Editing a minibinder against carbon monoxide dehydrogenase

The starting design is a 93-residue minibinder that lays a strand and two helices against a carbon monoxide dehydrogenase sequence from Chloroflexota, possibly a single domain of the protein.

Target: MKIEGEYTFDGPREDLWELVRDPEVLATCLPGTQSVQKMSDNEYAGEIKVRIGPISGTFSGQLFVTNEVPPVSCTLTVEGKGKVGFLKGIGNIDMIDQGGSKTLMKYTGEVQIGGKVASVGQRLFDTVSKGMTKQGLDKLNEILQARRTKN

Starting binder: ELNLDVEVFFEPAENGYIELTIKAIDEDGEEYYFSFEFQESWLDNFDDGNYREGFLILVGYALFIFIAVSDEDSEELYILLQLYEYVDDLLNQ

Co-folded model of the target and the binder:
């Protein structure tokens, strides 16, 4: 699946750049993630726990950030896995200053799903992914604005 | 088109989380339960009259995770694959 789009944030590019490197902020951008750990300068890890009948299951996620040109651009590599299903993605983020008080983020990327989840329709995965991206970016913008208003 | 009785309910959980539970009952009366906890702040995305779409997107997200962590060849996985297709039809009609 190819992903591309853009989003205009209501805050300075430098603030947004710092915000997306905060593990607590990252944890709020995806449903079910209770915490995100920063594993190294460029690696974050998290998980989602679920119940399936009497049994608990875990979906593990990793995020790698490379090719950084602060506060302008970077490359994201994402990996998520469970017992019988996984996803892998790579994408590029460009942040464009819009007069100092707004930031235009452009993003492009690809996501692959595999295992038993690949047997399900790609159409729903595409729809859910776009919806979750929008909702996550909306949440990030709310956090960005909240920090701006207080200052 | 779906041979399952399905209910979805939300219940308060700890630390500002909500538990989403999907209950499915097949033709033989067998009950299947799937649940996960998510941040209550995600309900803010259901505002502005888009409750159906926001709800179905969250359910589709949850189903993807449930499928990914299921045991291979389990009855639960079979139920989940049917639910996933049904939500796909509802969202992409």
């Amino acid at each position: 699946m190819k992903i591309e789009g853009e989003y205009t944030f209501d805050g300075p590019r430098e603030d947004l750049w710092e915000l997306v490197r905060d593990p607590e902020v990252l944890a709020t951008c995806l449903p079910g993630t209770q915490s995100v750990q920063k594993m190294s300068d460029n690696e974050y890890a998290g998980e989602i726990k679920v119940r399936i009948g009497p049994i608990s299951g875990t979906f593990s996620g990793q995020l790698f950030v490379t090719n950084e040109v602060p506060p302008v651009s970077c490359t994201l590599t994402v990996e998520g896995k469970g017992k019988v299903g996984f996803l892998k993605g790579i994408g590029n983020i460009d942040m464009i200053d819009q007069g100092g008080s707004k930031t235009l983020m452009k993003y492009t990327g690809e996501v692959q799903i595999g295992g038993k989840v690949a047997s399900v329709g790609q159409r729903l995965f595409d729809t859910v992914s776009k919806g979750m991206t929008k909702q996550g970016l909306d949440k990030l913008n709310e956090i960005l604005q909240a920090r701006r208003t207080k200052n | 088109e779906l041979n399952l009785d399905v209910e979805v309910f939300f219940e308060p959980a700890e630390n500002g989380y909500i538990e989403l539970t999907i209950k499915a009952i097949d033709e033989d009366g067998e009950e299947y339960y799937f649940s996960f906890e998510f941040q209550e702040s995600w309900l803010d995305n259901f505002d502005d009259g888009n409750y159906r779409e926001g709800f179905l997107i969250l359910v589709g997200y949850a189903l993807f995770i449930f499928i990914a962590v299921s045991d291979e060849d389990s009855e639960e996985l079979y139920i989940l694959l049917q639910l996933y297709e049904y939500v796909d039809d509802l969202l992409n009609q």

The binder's third strand pairs with the target backbone at R51 and G53. Its first helix rests on a largely nonpolar surface including target P31, I48, F59 and M132, and its second helix reaches target R123 and L124. Every structure and outcome here is computed, so any statement about binding is a prediction without a measurement behind it. Each variant is made from the best design so far, the incumbent, and compared with it. Edits always refer to the binder.

F36Y+G54N+V69I ranks about level with the starting design, which remains the incumbent. On the third strand, Y36 keeps its packing on target G32 and V50 and adds a hydrogen bond to the target P31 backbone. In the first helix, N54 only grazes the target, while I69 trades target G57 and T58 for V50. Together these changes appear tolerated.

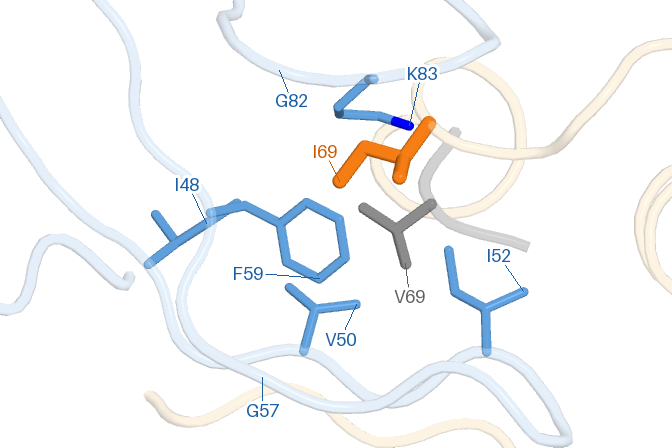
V69I near target I52, G57 and F59, with the old side chain gray, the new one orange and target residues blue. In every panel, a dashed line is a polar contact in that particular model; the text counts only contacts that most of the models share.

E76D also leaves the ranking unchanged and is not kept. This second-helix residue touches target I52 as either glutamate or aspartate, suggesting that the extra methylene matters little.

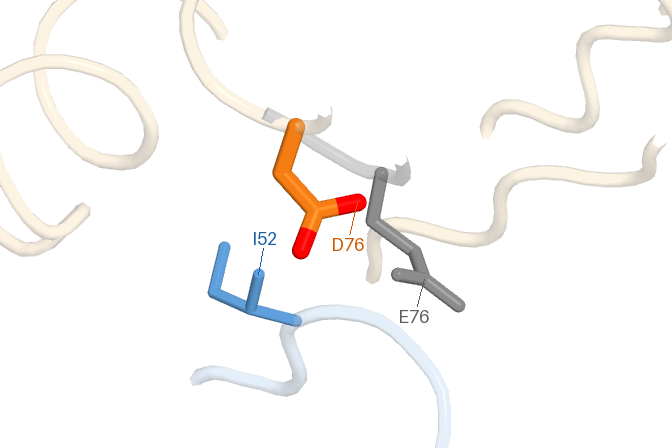
E76D beside target I52.

Y17L+V69H ranks far worse. On the second strand, L17 loses the tyrosine's hydrogen bond to the target T33 backbone and most of its contact with target Q34. H69 brings a polar ring among target V50, I52 and G57 and no longer packs on target F59. Burying that ring may be costly, though either edit could be responsible.

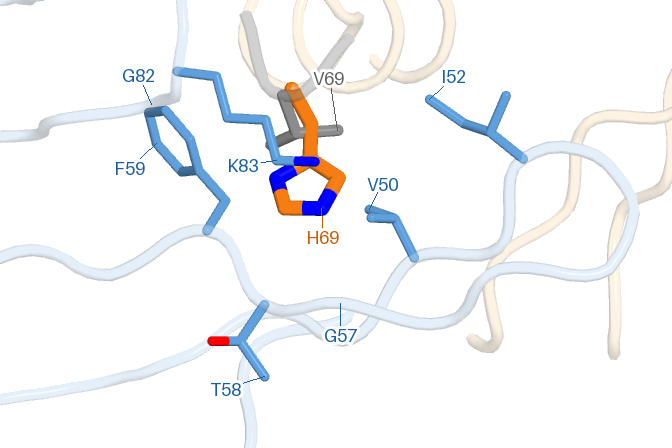
V69H among target V50, I52, G57 and F59.

With F66L+E72K+Y84L, the design ranks worse. L66 still meets target V50. In the loop between the helices, K72 leaves target K116, as might be expected of like charges. L84 keeps target V120 and L124 but has no hydroxyl to bond to the target F125 backbone. The variant cannot separate these effects.

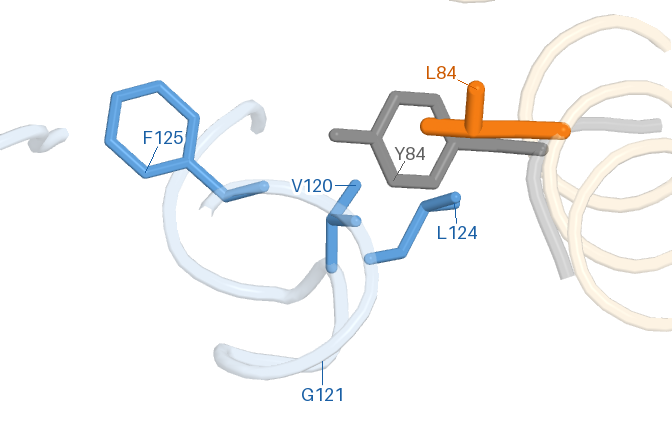
Y84L near target V120, L124 and F125.

I57F+V69P ranks far worse. In the first helix, F57 gives up the isoleucine's packing on target G131 and M132, and P69 retains only target F59. Proline lacks an amide hydrogen and may also disturb the helix end, right beside the backbone hydrogen bonds of binder A68.

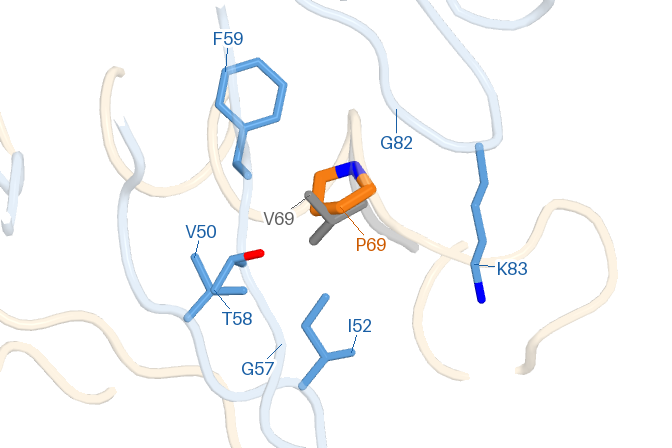
V69P with target I52, G57, T58 and F59.

Y61F ranks better and becomes the incumbent. This first-helix ring loses its hydrogen bond to the target P31 backbone, keeps packing on target P31 and M132, and gains target V128. Because the edit stands alone, the improvement belongs to it. A likely reason is that these nonpolar surroundings suit a bare ring better than a hydroxyl, which must shed water to enter. A hydrogen bond is not automatically an asset.

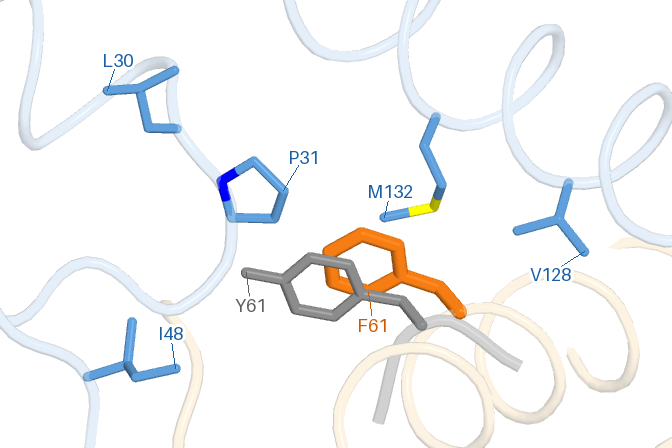
Y61F among target P31, V128 and M132.

S70A makes no real difference to the ranking and is dropped. Serine and alanine alike only brush the target from this loop position, so there is probably little to gain or lose.

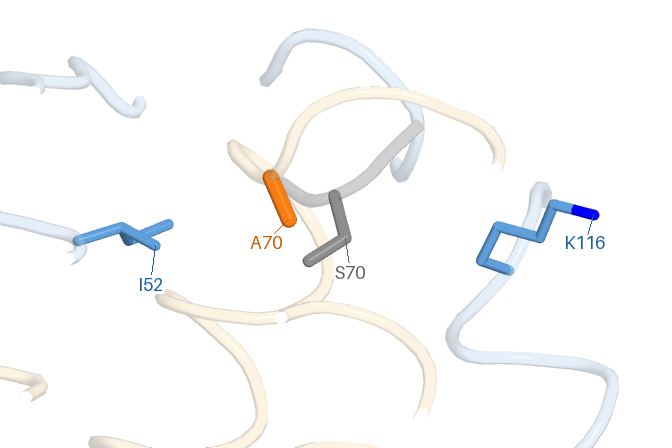
S70A near target I52 and K116.

Y17W+W42F+Y84A ranks better, and all three edits are carried forward. W17 replaces a hydrogen bond with broader packing across target G32, T33 and Q34. In the loop after the third strand, F42 stays on target P31 and gains target T28, but leaves target M132 and Q135. A84 keeps only target V120. No edit can take the credit alone, but the hydrogen bond from binder Y84 is evidently dispensable in this combination.

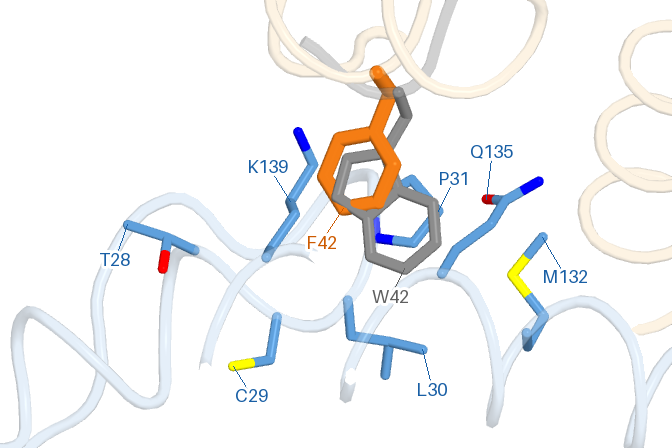
W42F near target T28, P31, M132 and Q135.

N45S+L58S+A68N ranks far worse. In the loop, S45 loses a hydrogen bond to target Q135, and in the first helix S58 gives up packing on target P31. N68 still lies against target F59 and G85, but its backbone bond to G85 is gone. A larger, polar side chain may fit poorly where the two backbones come so close, although the other losses could matter too.

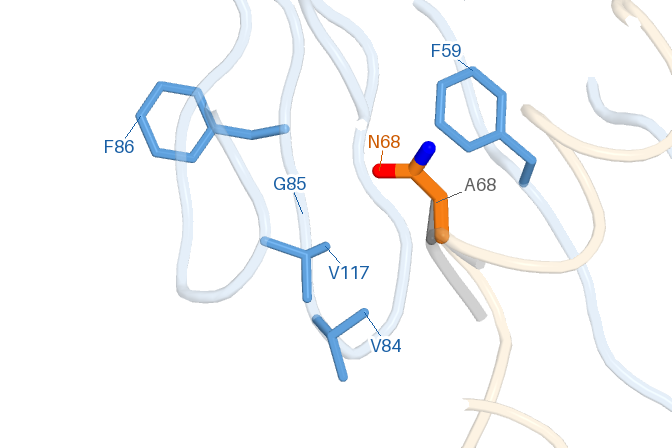
A68N beside target F59, V84 and G85.

E53R+D71E ranks better and is the new incumbent. R53, in the first helix, just reaches target T127, where the glutamate had no steady contact. In the loop between the helices, E71 keeps the salt bridge to target K83 and adds packing against it, plausibly through its longer side chain. Elsewhere, binder F42 regains target M132 and Q135, and binder D44 forms a backbone hydrogen bond to target Q135. The gain belongs to the pair.

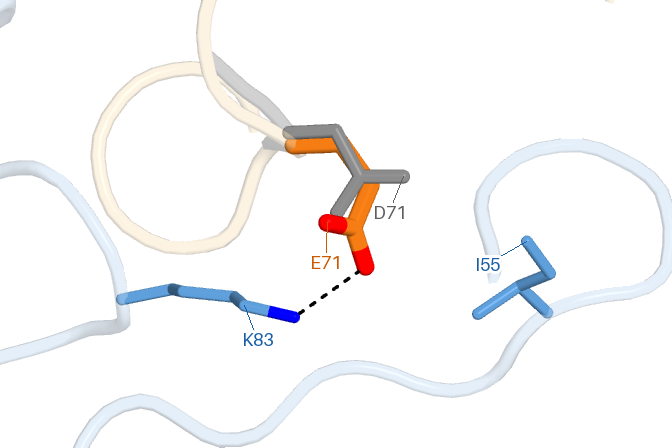
D71E beside target I55 and K83.

F42N+A68Y ranks far worse. N42 bonds to the target T28 backbone but abandons target M132 and Q135. Y68 touches more of the target than alanine did, yet loses the backbone bonds to target K83, V84 and G85. Binder Q39 also loses its bonds to target A27 and G32. Bulk at position 68 may hold the backbones apart, and a small polar residue at 42 may leave a nonpolar patch uncovered.

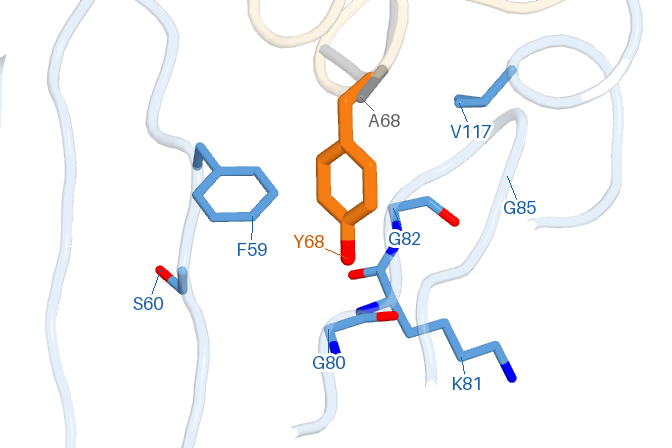
A68Y near target F59, G82, G85 and V117.

S35E+F64L ranks about the same, so the incumbent stays. E35 preserves the strand pairing with target R51 and adds a salt bridge to it. In the first helix, L64 shifts from target V117 and F125 to V120 and V128. A gain and a loss may cancel, or both edits may be neutral.

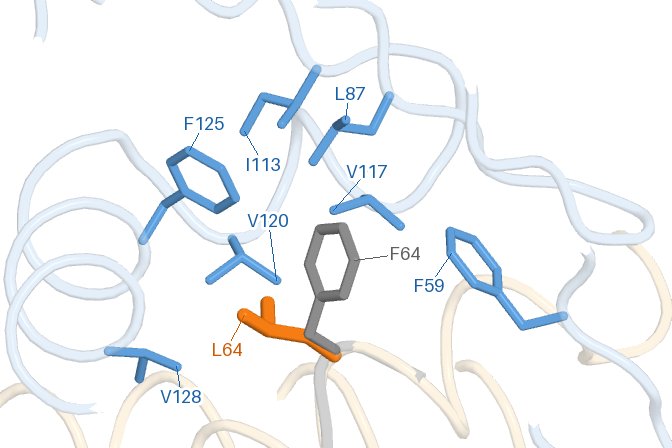
F64L among target V117, V120, F125 and V128.

E72G+D88L ranks worse. G72 has no side chain to pack on target K116. In the second helix, L88 touches target R123, L124 and T127 but forfeits the salt bridge to R123. Both edits remove an acid beside a basic target residue, so poorer charge matching is a reasonable inference, even though binder D73 now pairs with target K116.

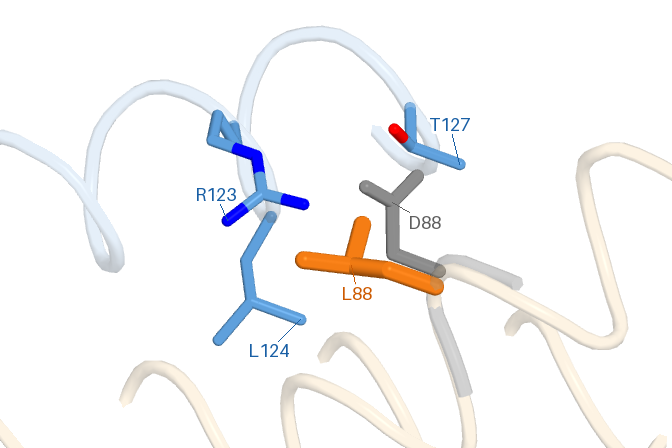
D88L beside target R123, L124 and T127.

For F34G+F42H+N45F, the ranking is far worse. G34 loses the ring's packing on target I52, and glycine tends to destabilize a strand. H42 behaves much as asparagine did, bonding to the target T28 backbone and leaving target M132 and Q135, while binder Q39 again loses its bonds to target A27 and G32. F45 takes up contact with target M132 and Q135, but this does not rescue the variant.

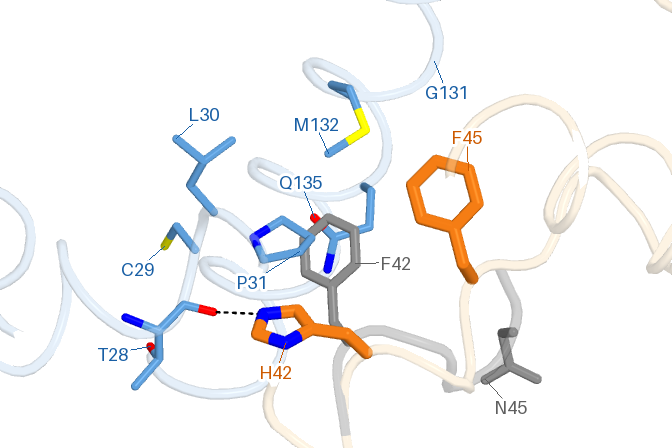
F42H and N45F near target T28, P31, M132 and Q135.

F36M ranks on a par with the incumbent and is not adopted. Methionine keeps target V50 but lets go of target P31, G32 and I48. The contacts do not explain why this costs so little, but the position evidently does not require a ring.

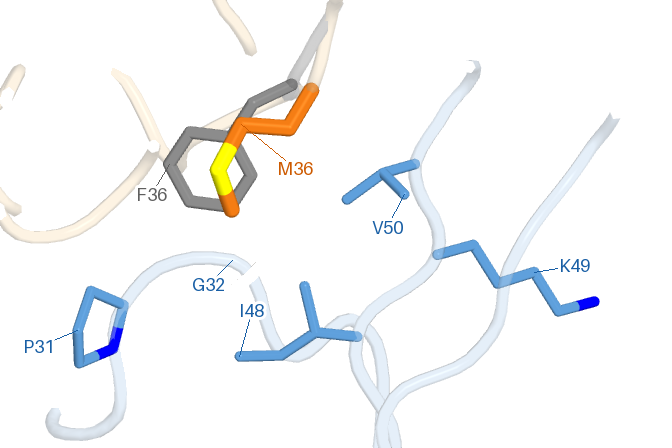
F36M near target P31, G32, I48 and V50.

F42L+I67M ranks worse. L42 holds target P31 and Q135 but no longer packs on target M132. In the first helix, M67 moves from target K116 and V117 to V120. Both replacements are nonpolar, which suggests that shape and reach matter at one or both positions.

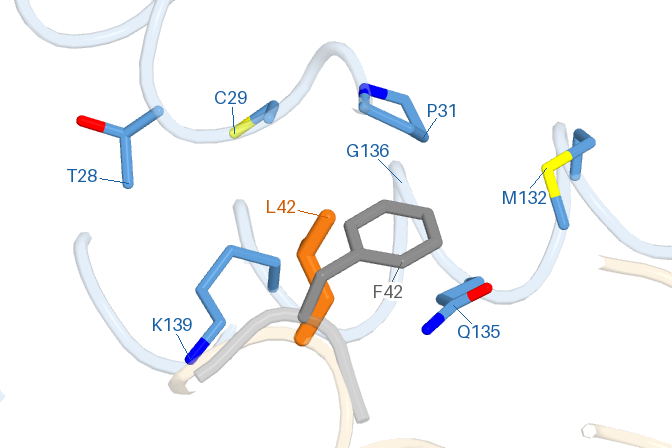
F42L near target P31, M132 and Q135.

F42W+F46M ranks about the same and is not kept. The restored tryptophan covers target P31, M132 and Q135 and extends to target C29, L30, G136 and K139. In the same loop, M46 loses target M132 and only skims target Q135. Either large aromatic seems workable at 42, so the earlier W42F need not have driven its variant's gain.

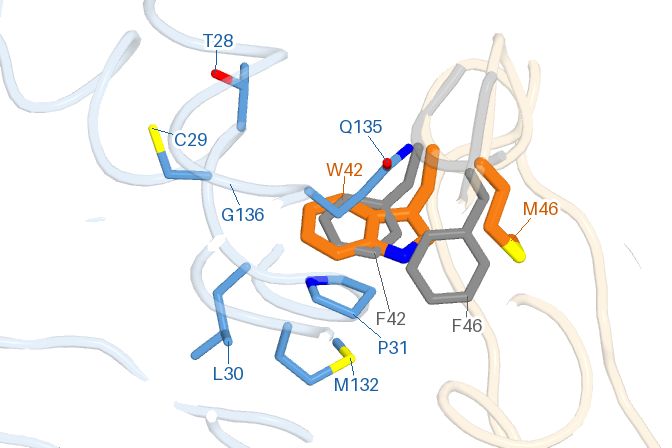
F42W and F46M near target L30, P31, M132 and Q135.

F46L+I67V leaves the ranking where it is, and the incumbent stands. L46 keeps target Q135 but loses target M132. V67 retains target K116 and V117, unlike the methionine, and adds target V120. Valine branches close to the backbone as isoleucine does, which may preserve the fit.

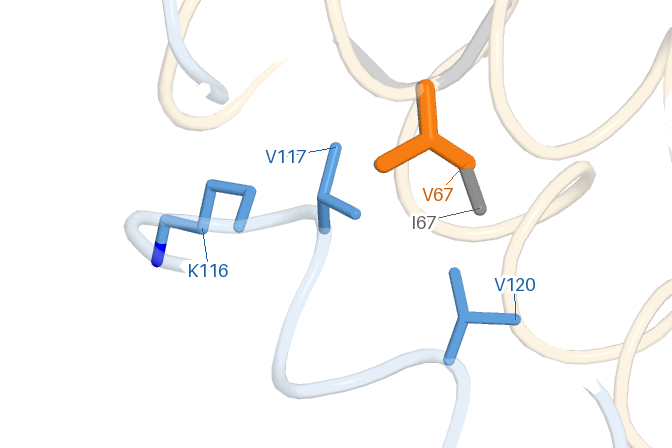
I67V beside target K116, V117 and V120.

The best design overall carries Y17W+W42F+E53R+Y61F+D71E+Y84A. It ranks far better than the start, and its interface is predicted with confidence.

Final binder: ELNLDVEVFFEPAENGWIELTIKAIDEDGEEYYFSFEFQESFLDNFDDGNYRRGFLILVGFALFIFIAVSEEDSEELYILLQLAEYVDDLLNQ

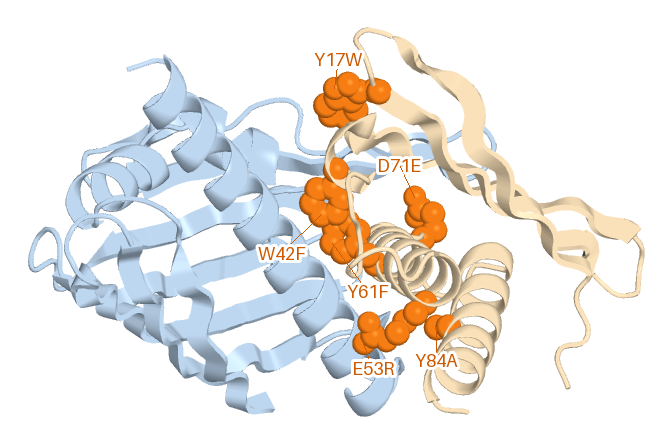
The final complex, with the target pale blue, the binder pale orange and side chains that differ from the start as orange spheres.

Against this target, the predictions favor a nonpolar center held in place by backbone hydrogen bonds. The clearest preference is phenylalanine over tyrosine at binder 61, against target P31, V128 and M132. Binder 42 appears to want phenylalanine or tryptophan over target P31, M132 and Q135. Alanine at binder 68 accompanies close pairing with target K83 to G85, and valine or isoleucine suits binder 69 beside target F59 and binder 67 beside target V117. The best design also retains the strand pairing at binder 33 and 35, the packing of binder F34 and I57, and the bonds from binder Q39 to the target backbone.

Around that center, the predictions favor acids facing target bases: binder E71 at target K83, binder E72 at target K116 and binder D88 at target R123. Binder 36, 46, 64, 70 and 76 appear more forgiving of the replacements tried. The changes to avoid are polar residues at binder 42, larger side chains at 68, histidine or proline at 69, and loss of the acids at 72 and 88. These warnings are inferences, since each comes from variants that changed more than one position.